Mutating a nanobody against a bacterial effector binding protein

The nanobody in this study covered a patch of helices and loops on a bacterial integron-associated effector binding protein domain-containing protein. That surface offered exposed loop backbone, aromatic side chains and several charged groups, mostly acidic. All structures and binding outcomes described here were predicted by computation, not measured.

Target sequence: MEKEVYILASVRTNNFTDDALQDKIRAVWHTAREKNDGGMLYGIYHDYESDYRGDYTLSVATTSPISDDVIALPQATYTTYITSAPHIFDTWESIWQRESEGSINRAYTIDFERYLEDGRVEIFVAFK

Starting nanobody: EVQLVESGGGLVQAGGSLRLSCVASGITISYSRMAWYRQPPGNERDWVATILRTDKLYADSVKGRFTVSRDNAKNTLYLQMNSLEPEDTATYYCWDYKQKIWGQGTLVTVSS

Modelled complex:
Amino acid sequence: MEKEVYILASVRTNNFTDDALQDKIRAVWHTAREKNDGGMLYGIYHDYESDYRGDYTLSVATTSPISDDVIALPQATYTTYITSAPHIFDTWESIWQRESEGSINRAYTIDFERYLEDGRVEIFVAFK
Amino acid sequence: EVQLVESGGGLVQAGGSLRLSCVASGITISYSRMAWYRQPPGNERDWVATILRTDKLYADSVKGRFTVSRDNAKNTLYLQMNSLEPEDTATYYCWDYKQKIWGQGTLVTVSS
């Protein structure tokens, strides 16, 4: 797992209040895929306003050093969830449900997704 | 074939109450992330409230006055609106985040 990745595109949005959410997500990924030069793609969730109900920034990043915009992935305690592209939204909603029930205690530092070549997506959620 | 149909709008005096309904067909809305939005005349659509299972979130302008809820047996989302003010005048829409669909809207007019 890389210690740092290179941001290709970013968007600010809200999962609960932004009706343009899915259009914004699609656009940021489209822009990043156009720029990427074969590196592994990451989805980076950062600059949280509050918890999962607040505003956040999604940055799509690559392992290829083709951008001057570098982000370090924190050394933290992570819970890892395995999913796939069609199921990412359902997976996040399940995480939020567990959080709302008090089952997990998130740090809200940086969380990220790793997009593997075999179609799996690893979601890393930072714990307190 | 998937539809959301809002109802319950009408003319009400300031300080009054209304209950809006959003009946879903073609999908089951149990545990779905759903929201109410409103569009005041001549203005952009504004977010009002969101519900995900037990979590509810409200715009600051409606906190304490509006309550979102869901009846899973009736496949219906509700918005209870109390202490209505003229600035609450708008067409109210329900929204399903997963299906990315809007209802047709129901007009609420609050007179002073």

Residues are numbered sequentially along each chain, not by an antibody scheme. The nanobody used its binding loops, CDR1, CDR2 and CDR3, and part of its framework to cover the target's N15 to D23 stretch, the helical surface around E93 and W96, and the loop bearing target Y52 and R53. Each design added a mutation to the parent, the best sequence so far, and was compared with it.

The first design carried K98L in CDR3, where the lysine formed a salt bridge with target D90. Predicted binding was greatly reduced, and the nanobody could not be placed with confidence. Leucine cannot pair with an acid, which probably explains the loss.

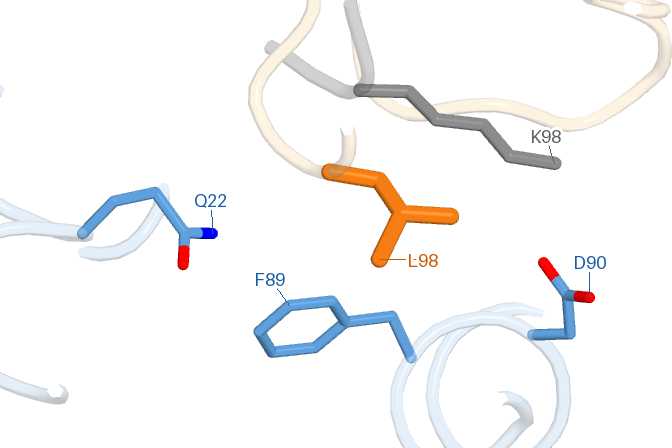
K98L is shown near target Q22, F89 and D90, with the old side chain gray, the new one orange and target residues blue. Only one of the repeated predictions is pictured each time, with dashes for its possible hydrogen bonds; the text counts only contacts that most of the models share.

In CDR2, T50L replaced a threonine that lay against target F16 and hydrogen-bonded to its backbone. Predicted affinity fell sharply. No reliable complex emerged, perhaps because leucine lacks the hydroxyl and needs more room.

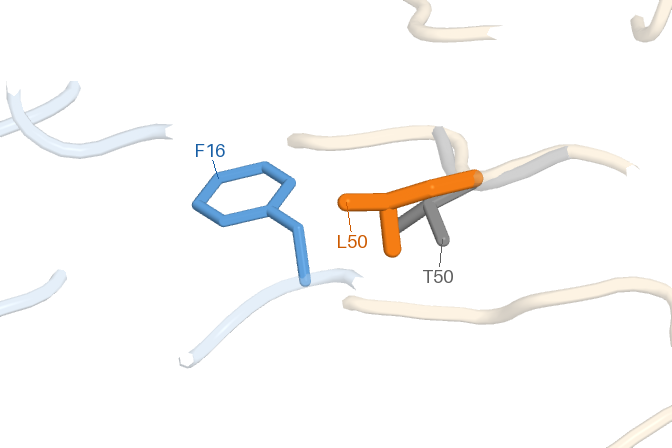
T50L is overlaid on the parent's pose beside target F16.

S30E changed a CDR1 serine that had no lasting contact with the target. This design came out ahead in the prediction and became the parent. The glutamate made no lasting contact either, so the contacts do not explain the gain.

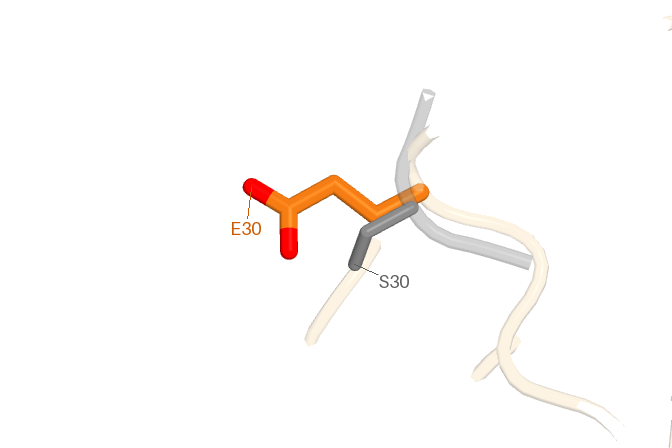
S30E is shown with no target residue near enough to draw.

L57I altered a CDR2 leucine that only grazed target F16, T17 and R53. Predicted binding was essentially unchanged, and the parent was kept. Isoleucine rested against target F16 and R53, suggesting that either hydrophobic shape fits here.

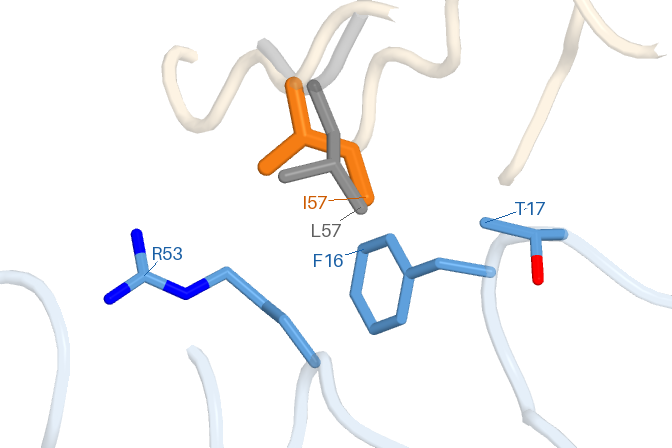
L57I appears with target F16, T17 and R53.

Also in CDR2, L52F replaced a leucine lying against target F16 and W96. Computed binding went up greatly, and the mutation joined S30E in the parent. Phenylalanine kept those contacts and also reached target E93. Its broad ring probably filled the space beside the target's aromatic rings more completely.

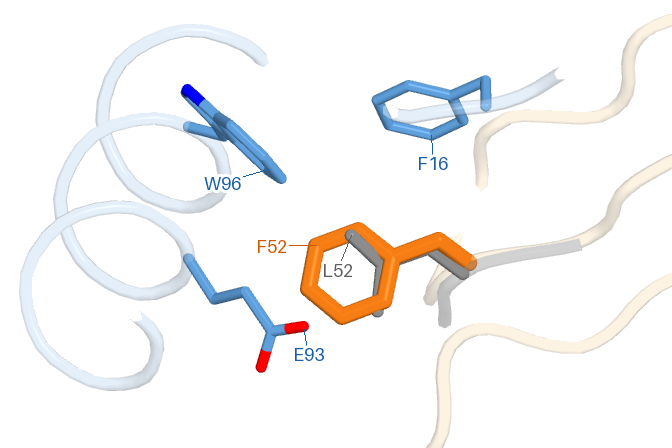
L52F is shown among target F16, E93 and W96.

K100D reversed the charge of a CDR3 lysine that touched target Q22 and formed a salt bridge with D23. Predicted affinity fell. Aspartate still touched target Q22 but put a negative charge near D23, likely turning attraction into repulsion.

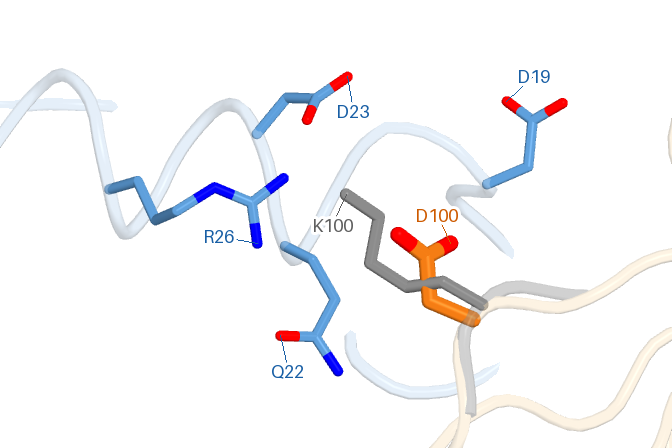
K100D appears with target D19, Q22, D23 and R26.

L57D returned to the CDR2 leucine, which in this parent rested on target F16 and R53. The design came out far behind in the prediction, with no dependable placement. Despite the nearby arginine, a charge against the target's phenylalanine was probably costly.

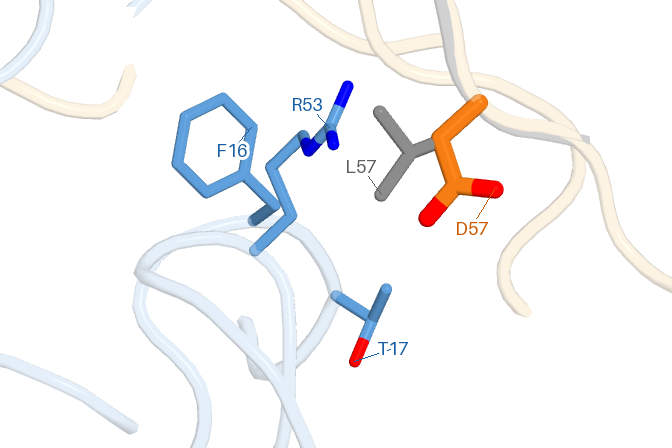
L57D is overlaid on the parent's pose near target F16, T17 and R53.

F52R exchanged the CDR2 ring that contacted target F16, E93 and W96 for arginine. Computed binding went down steeply. Arginine still touched target F16 and W96, formed a salt bridge with E93, and hydrogen-bonded to the E93 backbone and to Q97, while nanobody R33 gained packing against target N15. Polar bonds must compete with water, and these apparently could not make up for the ring.

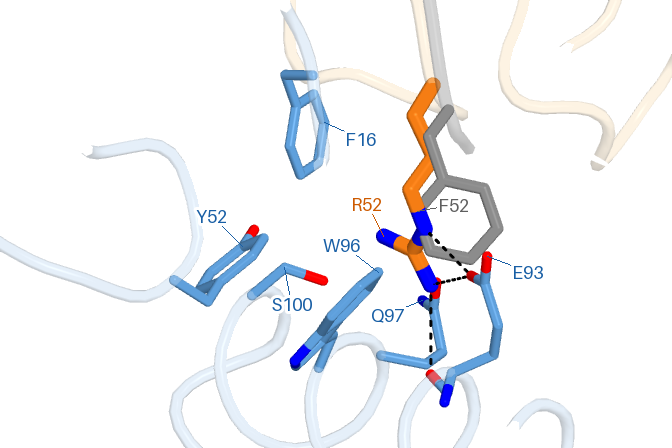
F52R is shown with target F16, Y52, E93, W96, Q97 and S100.

In CDR3, Y97H replaced a tyrosine that leaned on target F16, hydrogen-bonded to that residue's backbone, and bonded through its own backbone to target Q22. Predicted binding was reduced. Histidine preserved the hydrogen bonds but not the packing, so its smaller ring probably covered too little.

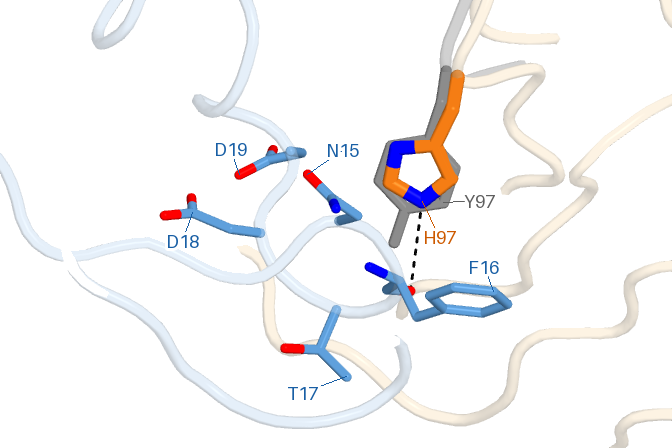
Y97H appears beside the target loop from N15 to D19.

F52G removed the CDR2 side chain that lay against target F16, E93 and W96. Predicted affinity fell a long way, and the binding arrangement became uncertain. Glycine presumably left a gap by the aromatic residues and may have loosened the loop.

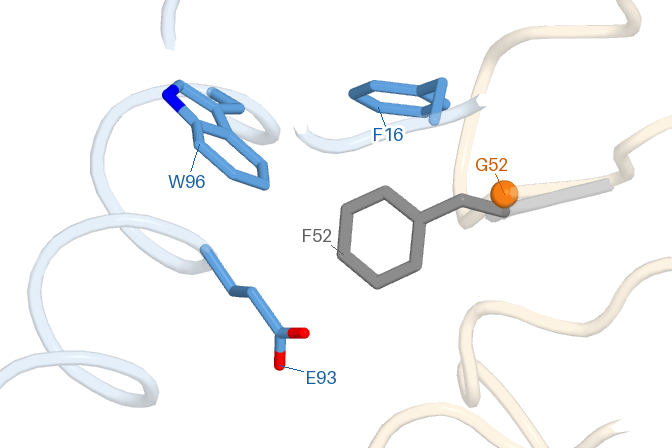
F52G is overlaid on the parent's pose with target F16, E93 and W96.

R33H changed a CDR1 arginine that hydrogen-bonded to the backbone of target N15, lay against F16 and W96, and paired with E93. The design came out behind in the prediction. Histidine kept all but the salt bridge, a likely source of the loss. Elsewhere, nanobody K98 picked up target E93 and F89, and nanobody W47 bonded to the target's F16 backbone, but nanobody Y97 and K98 lost their backbone bonds to target Q22.

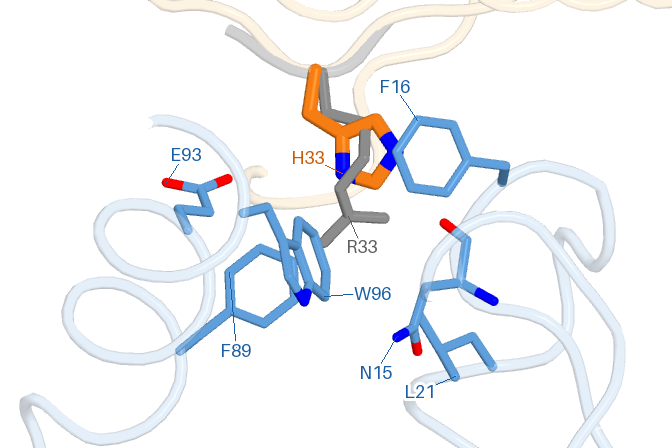
R33H is shown with target N15, F16, L21, F89, E93 and W96.

T50V put a methyl in place of the hydroxyl on the CDR2 threonine that touched target F16 and bonded to its backbone. Computed binding went down. Valine retained the packing without the hydrogen bond, and since the residues are similar in size, this points to the hydroxyl.

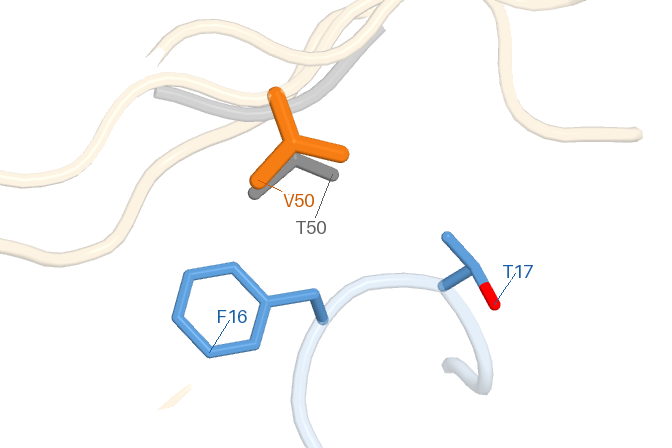
T50V appears next to target F16 and T17.

Y97K substituted lysine for the CDR3 tyrosine that engaged target F16 and Q22. Predicted binding was strongly reduced. Lysine still touched target F16, but bonded to the D18 backbone instead of to F16 and Q22. Nanobody W95 also lost contact with target D19, and nanobody K98 its backbone bond to target Q22, suggesting that CDR3 had shifted.

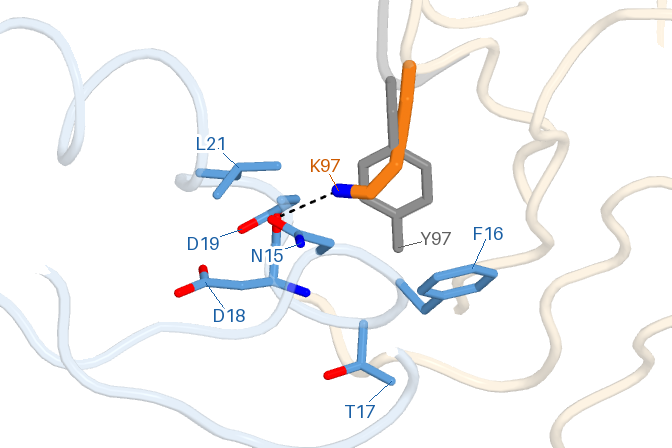
Y97K is shown with target N15 through D19 and L21.

With Y97L, leucine took the place of the same tyrosine at target F16 and Q22. The prediction put this design far behind. Only the packing against target F16 survived. Given the milder loss with histidine, the hydrogen bonds seemed to matter more here than packing.

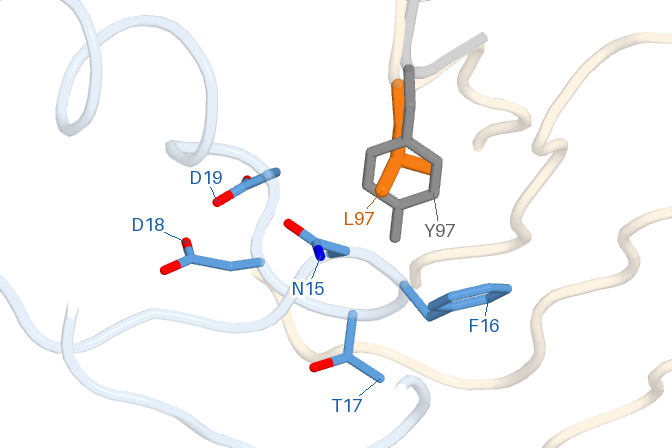
Y97L appears alongside target N15 through D19.

Y97R placed arginine where that tyrosine met target F16 and Q22. Predicted affinity fell steeply. Arginine kept the backbone bond to target Q22 but left F16, lying against Q22 and F89 and pairing with D90 and E93. Nanobody R45 gained a salt bridge to target D19, while nanobody D55, W95 and K98 lost contacts. The new charge pairs apparently could not replace the hold on the target loop.

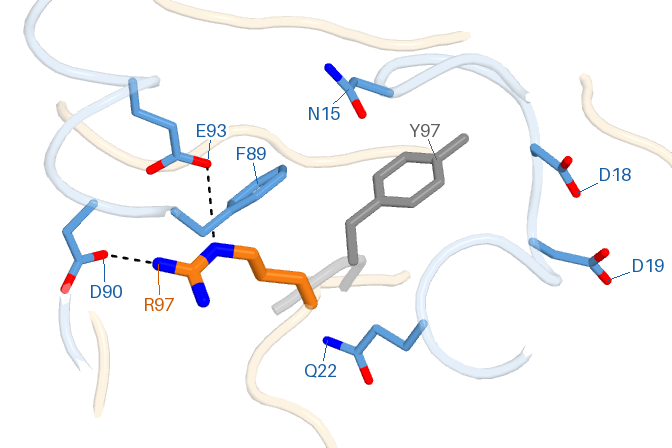
Y97R is shown with target N15, D18, D19, Q22, F89, D90 and E93.

T50W introduced tryptophan at the CDR2 threonine bonded to the backbone of target F16. Computed binding went far down, and no trustworthy pose was found. Like leucine, tryptophan fared worse than valine, consistent with a site too tight for larger residues.

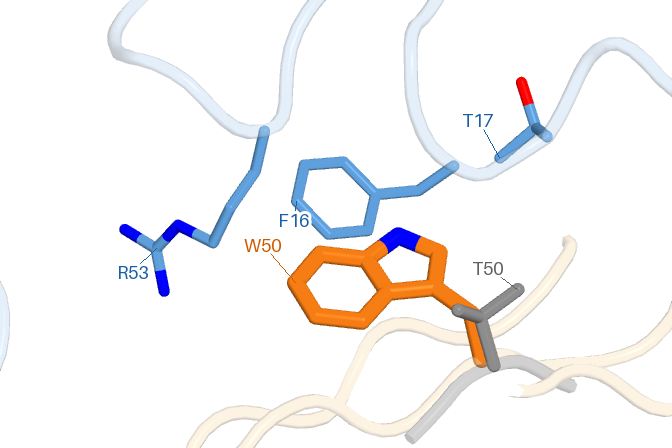
T50W is overlaid on the parent's pose near target F16, T17 and R53.

R33L replaced the CDR1 arginine that spanned target N15, F16, E93 and W96. A large drop in predicted affinity followed. Leucine touched only target F16. Nanobody K98 gained contact with target F89, but it and nanobody Y97 lost their backbone bonds to target Q22. Giving up target N15 and W96 probably explains why leucine cost more than histidine.

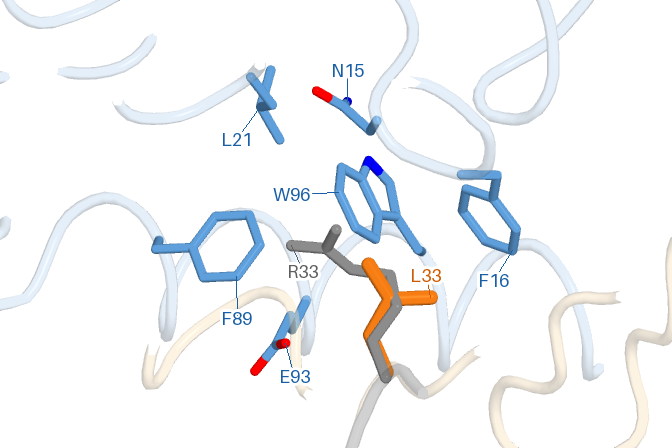
R33L appears with target N15, F16, L21, F89, E93 and W96.

W95S shortened a CDR3 side chain that rested on target D19. Predicted binding was reduced. Serine made no persistent contact, and although nanobody Y97 now touched target T17, that seemingly did not replace the tryptophan's broad surface.

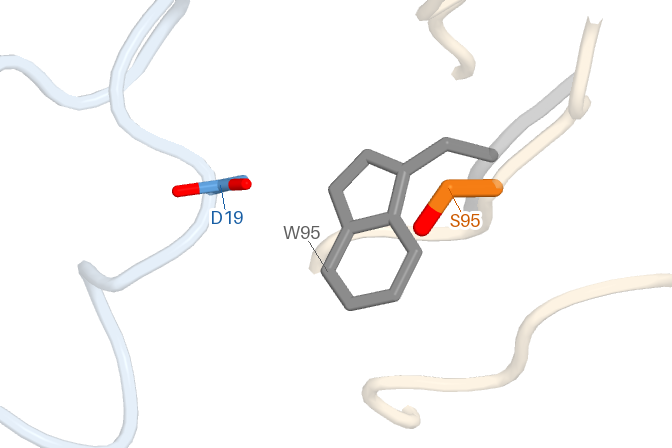
W95S is shown beside target D19.

The best design overall carried S30E and L52F. It came out far ahead of the starting nanobody in the prediction, with a confidently modelled interface.

Final nanobody: EVQLVESGGGLVQAGGSLRLSCVASGITIEYSRMAWYRQPPGNERDWVATIFRTDKLYADSVKGRFTVSRDNAKNTLYLQMNSLEPEDTATYYCWDYKQKIWGQGTLVTVSS

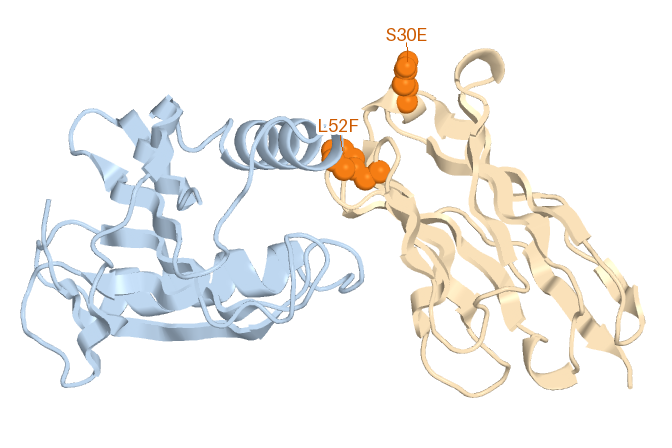
The whole final complex is shown with the target pale blue, the nanobody pale orange, and the S30E and L52F side chains as orange spheres.

The predictions favored a binder that surrounds target F16 and hydrogen-bonds to the backbone of its loop. On the nanobody, that meant phenylalanine at 52 against target F16 and W96, a small hydroxyl-bearing residue at 50, and tyrosine at 97 for both packing and hydrogen bonding. They also favored leucine or isoleucine at 57, tryptophan at 95 and, for unclear reasons, glutamate at 30. Positive side chains at nanobody 33, 98 and 100 matched target E93, D90 and D23, respectively. The changes to avoid were removing those charges, adding bulk at 50, placing an acid at 57, and trading the rings at 52 or 97 for smaller or charged side chains, even when new salt bridges formed.